Engineer: The target is a hotdog fold thioesterase from Flavobacteriia: METLEITYTDVGDNFMTASMPVTSKVHQPDGVLNGGATVALAESLGGAASHVFVDTSKYLVRGVEIAANHLKSVRSGHVHAKAVLLHKGRTLQLWDIKVTDDEGNLISVVKLTNILLPKS

The starting nanobody is: QVQLVESGGGLVQAGGSLRLSCAASGRTDSLKVMGWFRQAPGKERESVAAIVLLVGLTHYADSVKGRFTISRDNSKNTVYLQMNSLKPEDTAVYYCAAKNAGPGWGADDMDYWGQGTQVTVSS

How does it sit?

Analyst: Every structure and outcome here is a model's prediction, with no binding measured. Numbering is sequential along each chain, not by an antibody scheme. In CDR1, S30 and K32 meet the target's H51 to S57 stretch, where a helix runs into a loop. In CDR2, L54 rests on target H51, while V55 and L57 cover strand residues Y8 to V11 and M16. CDR3 reaches target V11 and F53 to D55.

Engineer: Take S to G at position 30 with W to L at 105. The serine touches target S57, the tryptophan target V11.

Analyst: This mutant ranks lower than the start and has no reliable pose. Both swaps trim a contacting side chain, so either could be responsible.

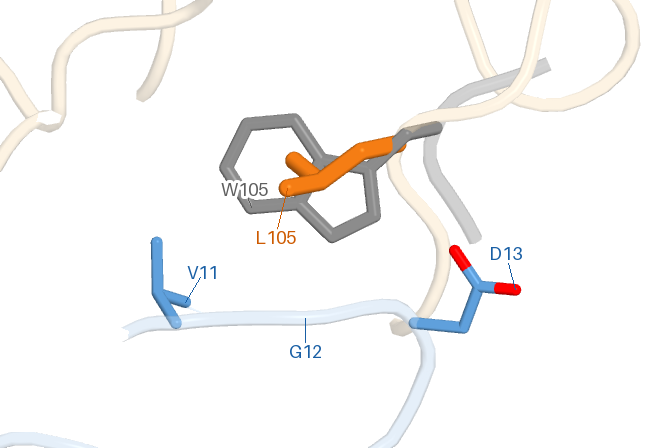
W to L at 105 near target V11, G12 and D13, with the old side chain gray, the new orange and the target blue. In every panel, a dashed line is a polar contact in that particular model; the text follows the consensus of the predictions, so the two can differ.

Engineer: What about K to E at 32? The lysine hydrogen-bonds to target T56 and the backbone of H51 and V54, and packs against H51, V52 and T56.

Analyst: It is expected to hurt, and the placement becomes uncertain. Lysine probably donates hydrogen bonds to carbonyls at the helix end, which glutamate cannot do.

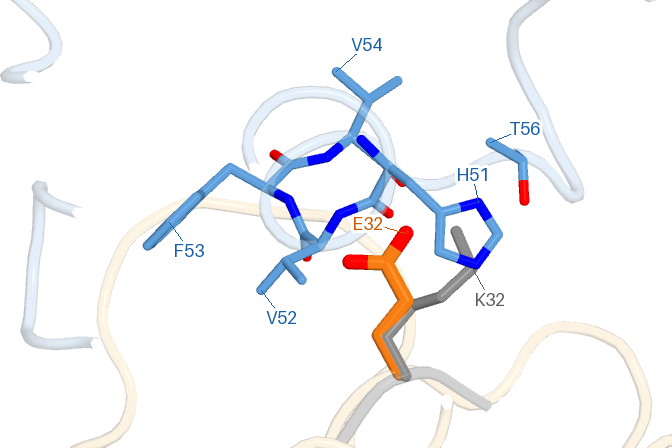
K to E at 32, overlaid on the earlier pose, with target H51 to V54 and T56.

Engineer: And V to T at 55 with G to D at 102? The valine lies against target Y8 and M16; the glycine grazes target V52 and F53.

Analyst: The calculation disfavors the pair and finds no dependable pose. Both bring polar groups to hydrophobic surfaces, a plausible cost.

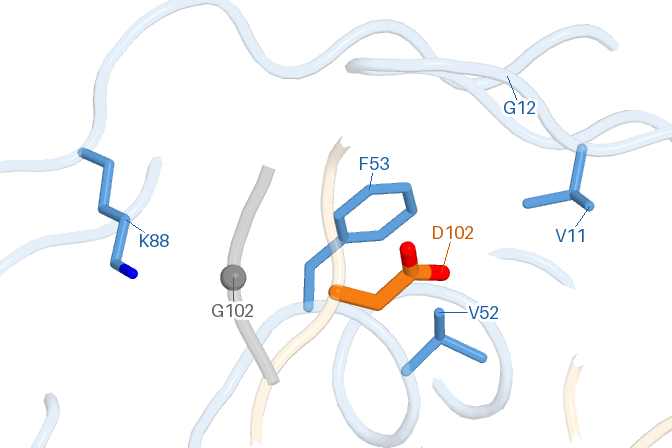
G to D at 102, overlaid on the earlier pose, with target V11, G12, V52, F53 and K88.

Engineer: Try G to F at 104, in CDR3, where the glycine just brushes target D13.

Analyst: The modelled interface improves, making this the baseline. The ring packs against D13, probably covering loop surface that glycine leaves bare.

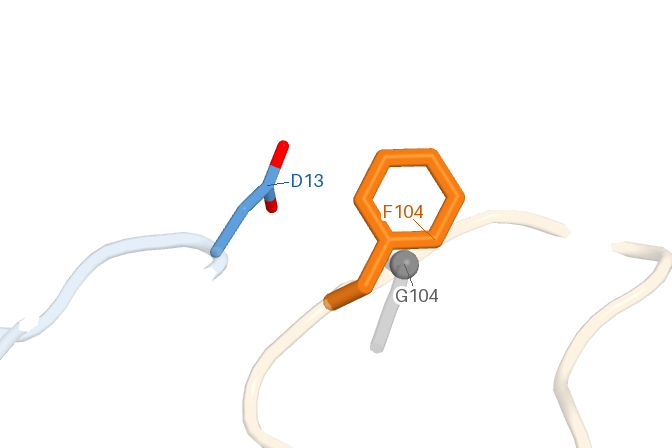
G to F at 104 beside target D13, with the old binder overlaid on the new pose.

Engineer: How about V to T at 33 with D to E at 108? Neither residue has a lasting target contact.

Analyst: The ranking is essentially unchanged, so neither swap is kept. The replacements make no regular contact either.

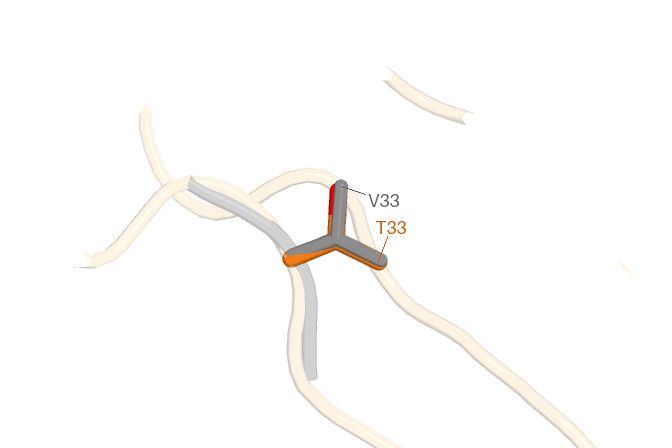
V to T at 33, with no target residue near enough to draw.

Engineer: Consider W to L at 105 with G to R at 106. In this baseline, neither position consistently touches the target.

Analyst: Together they are expected to enhance affinity, and both join the baseline. L105 stays clear, R106 grazes target D13, and F104 now also covers target G12. Charge attraction or a resettled loop could contribute, but neither swap is isolated.

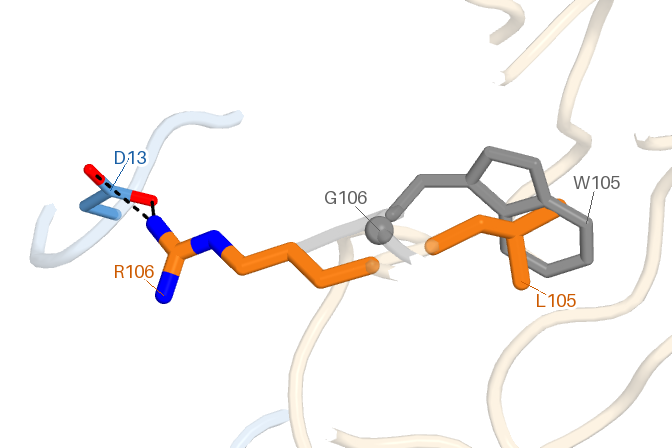
G to R at 106 and W to L at 105, with target D13.

Engineer: What of V to N at 55, against target Y8 and M16, with A to I at 101, against target V54 and D55?

Analyst: That mutant ranks far lower, with no trustworthy pose. Asparagine may suit the hydrophobic patch poorly, isoleucine may crowd the alanine's site, or both.

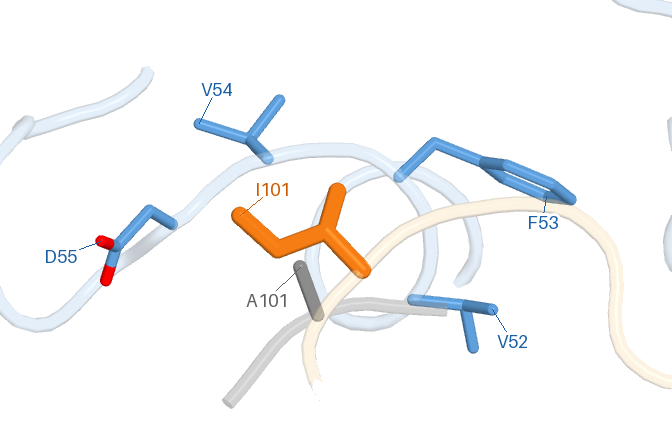
A to I at 101, with target V52 to D55.

Engineer: Suppose V to L at 55 comes with R to Y at 106. The valine contacts target Y8 and M16, and the arginine grazes target D13.

Analyst: The modelled interface deteriorates. L55 keeps both partners and Y106 hydrogen-bonds to D13, so the contacts don't explain the drop.

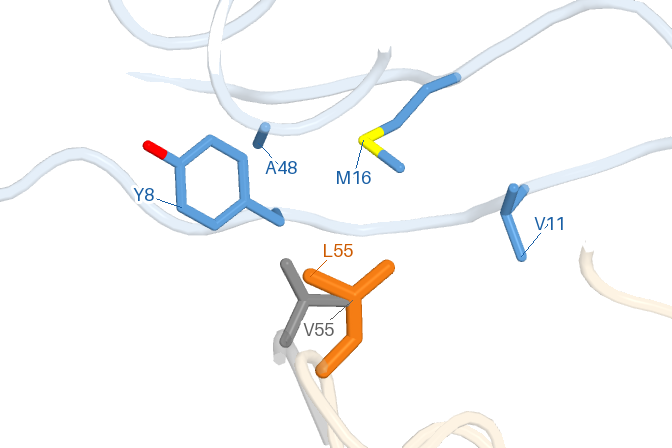
V to L at 55, with target Y8, V11, M16 and A48.

Engineer: And A to F at 101 alone, where alanine meets target V54 and D55?

Analyst: It is expected to reduce affinity sharply. The ring adds target F53, and CDR2 gains contacts with target V11 and M16. However, binder S30 loses target S57, and K32 loses its packing against target V52 and T56. The bulk seems to shift the nanobody at CDR1's expense.

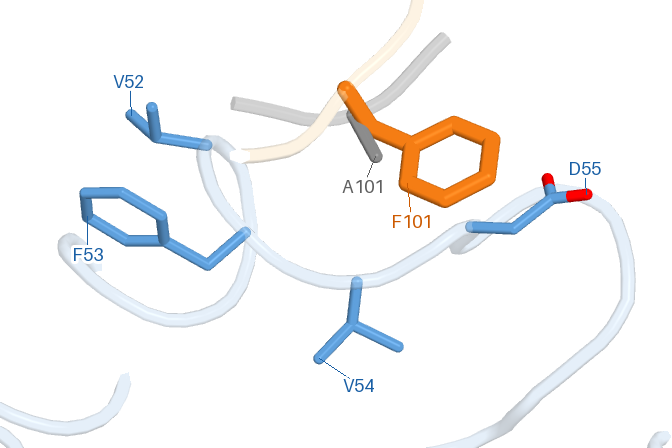
A to F at 101, with target V52 to D55.

Engineer: Take V to T at 33 with A to E at 107, both without stable target contacts.

Analyst: The calculation favors this pair, and both enter the baseline. Neither new residue engages the target, so the contacts leave the gain unexplained.

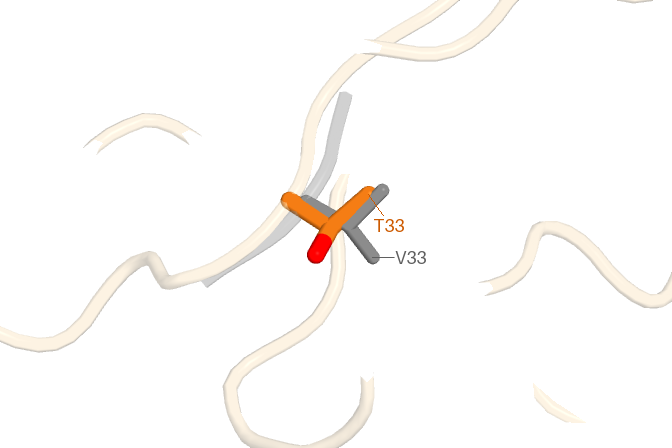
V to T at 33, with no target residue within drawing range.

Engineer: What about K to F at 32, replacing the lysine that hydrogen-bonds to target H51, V54 and T56?

Analyst: It is expected to hurt badly, and no convincing pose emerges. Like glutamate, phenylalanine has no side-chain donor, which suggests those bonds matter.

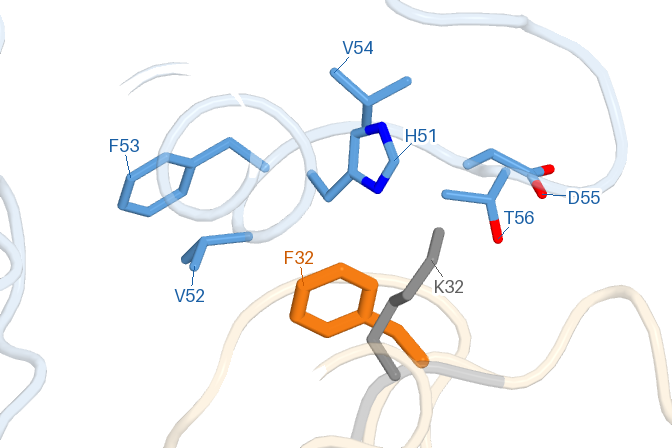
K to F at 32, with target H51 to T56.

Engineer: Try F to Y at 104 with R to G at 106. The ring covers target G12 and D13, and the arginine now forms a salt bridge with D13.

Analyst: This ranks lower. Y104 only skims D13 and G106 has no steady partner, though binder H59 gains packing on target V11. A looser hold on the target loop may contribute.

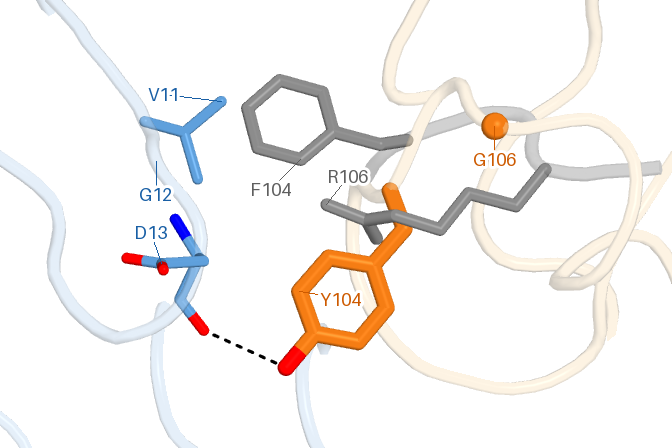
F to Y at 104 and R to G at 106, with target V11 to D13.

Engineer: And H to L at 59, in CDR2, with A to F at 101? The histidine brushes target V11; the alanine sits against target V54 and D55.

Analyst: The modelled interface deteriorates severely. L59 makes no lasting contact. F101 keeps the alanine's partners, but binder K32 loses its bond to target H51, and binder N100 comes off target D55. Given its showing alone, F101 is the likelier cause.

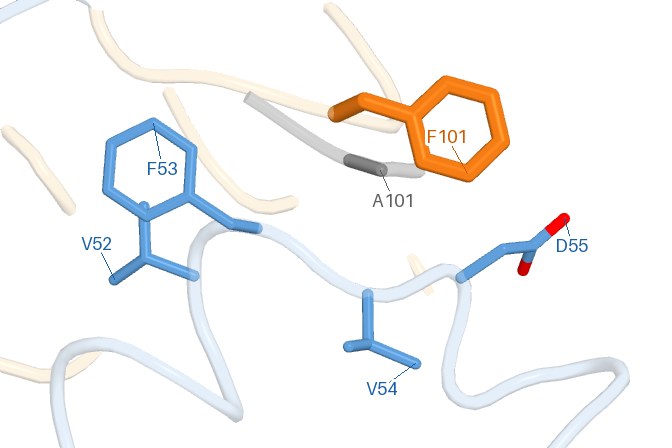
A to F at 101 in the double mutant, with target V52 to D55.

Engineer: Consider P to V at 103 with R to Y at 106. The proline packs against target V11 and F53, and the arginine pairs with target D13.

Analyst: The ranking holds level, and the baseline stays. V103 keeps both partners and adds target G12, Y106 hydrogen-bonds to D13, and binder H59 packs against V11 and bonds to its backbone. These may offset the lost salt bridge.

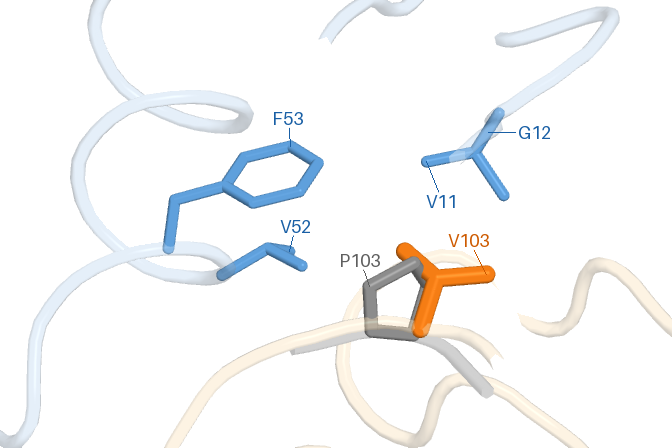
P to V at 103, with target V11, G12, V52 and F53.

Engineer: How does F to W at 104 fare, where phenylalanine covers target G12 and D13?

Analyst: It is disfavored by the calculation. Tryptophan keeps both contacts and adds a hydrogen bond to D13, so the contacts give no reason. Perhaps the larger ring fits awkwardly.

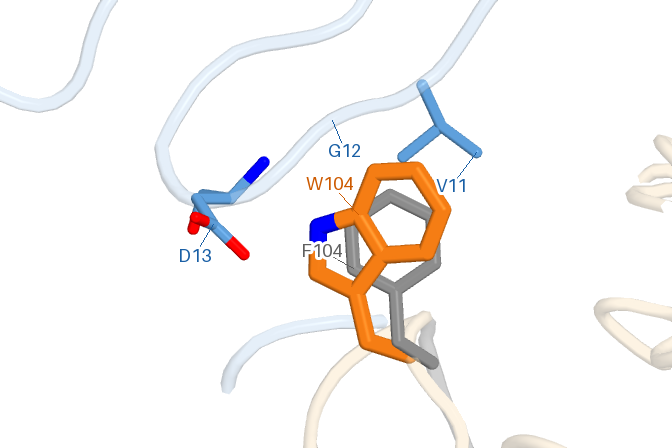
F to W at 104, with target V11 to D13.

Engineer: Take S to D at 30, which touches target S57, with F to Y at 104, over target G12 and D13.

Analyst: Predicted affinity barely moves, and neither is kept. D30 retains S57 and adds packing and a hydrogen bond with target T56. Y104 keeps both partners, while binder V55 loses target M16. Gains and losses may cancel.

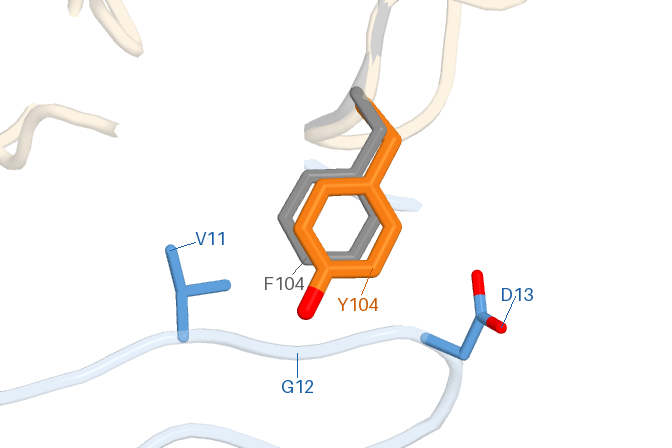
F to Y at 104, with target V11 to D13.

Engineer: What about G to N at 102? The glycine's backbone now hydrogen-bonds to that of target V52.

Analyst: The mutant ranks far lower. The bond survives, N102 packs against target F53, and binder P103 gains target V52. With no contact lost, I can only infer that the loop needs glycine's backbone freedom or that a polar side chain fits poorly here.

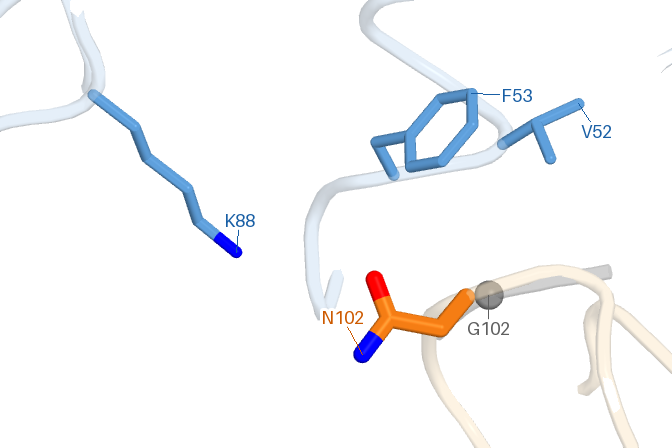
G to N at 102, with target V52, F53 and K88.

Engineer: And F to S at 104 with R to S at 106, replacing the ring over target G12 and D13 and the salt bridge to D13?

Analyst: The calculation shows no clear preference, so the baseline stands. S104 hydrogen-bonds to D13, while S106 has no regular contact. Binder H59 packs against and bonds to target V11, and P103 reaches target G12, possibly compensating.

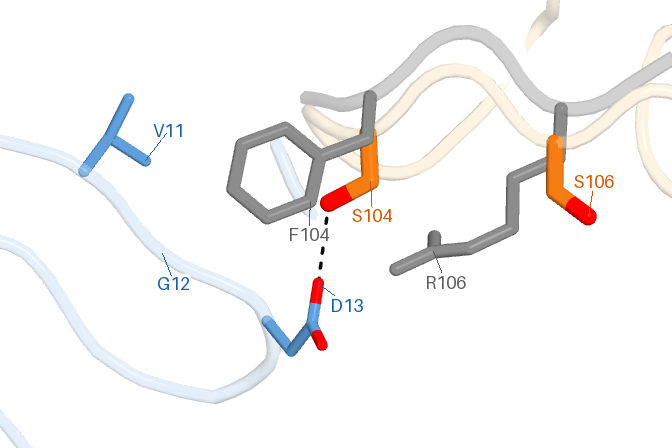
F to S at 104 and R to S at 106, with target V11 to D13.

Engineer: Which design comes out best?

Analyst: The one carrying T33, F104, L105, R106 and E107. It ranks far higher than the start, with a confidently predicted interface: QVQLVESGGGLVQAGGSLRLSCAASGRTDSLKTMGWFRQAPGKERESVAAIVLLVGLTHYADSVKGRFTISRDNSKNTVYLQMNSLKPEDTAVYYCAAKNAGPFLREDDMDYWGQGTQVTVSS

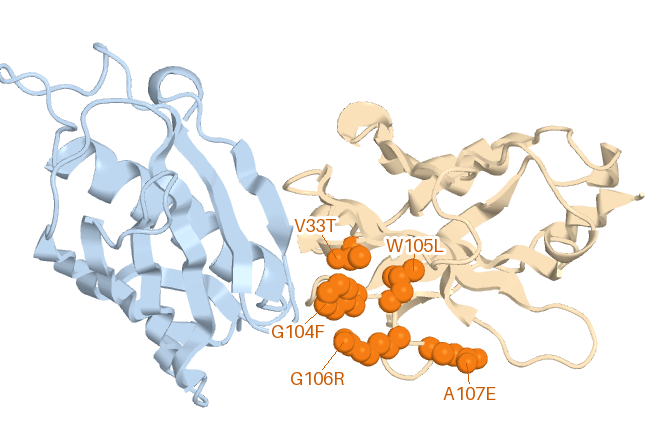
The final complex, with the target pale blue, the binder pale orange and side chains changed from the start as orange spheres.

Engineer: So what does this target want from a binder?

Analyst: The predictions favor lysine at binder position 32, donating hydrogen bonds where the target's helix ends, and hydrophobic V55 and L57 on the strand surface around target Y8, V11 and M16. Beside target V52 to D55, they favor small residues, alanine at 101 and glycine at 102, followed by a compact nonpolar one at 103.

The target's G12 and D13 loop is more accommodating. Phenylalanine at 104 and arginine at 106 suit it, though a pair of serines does about as well. The calculation argues against glutamate or phenylalanine at 32, bulk at 101, asparagine at 102 and tryptophan at 104. Replacing V55 also looks risky, although every such swap comes paired with another.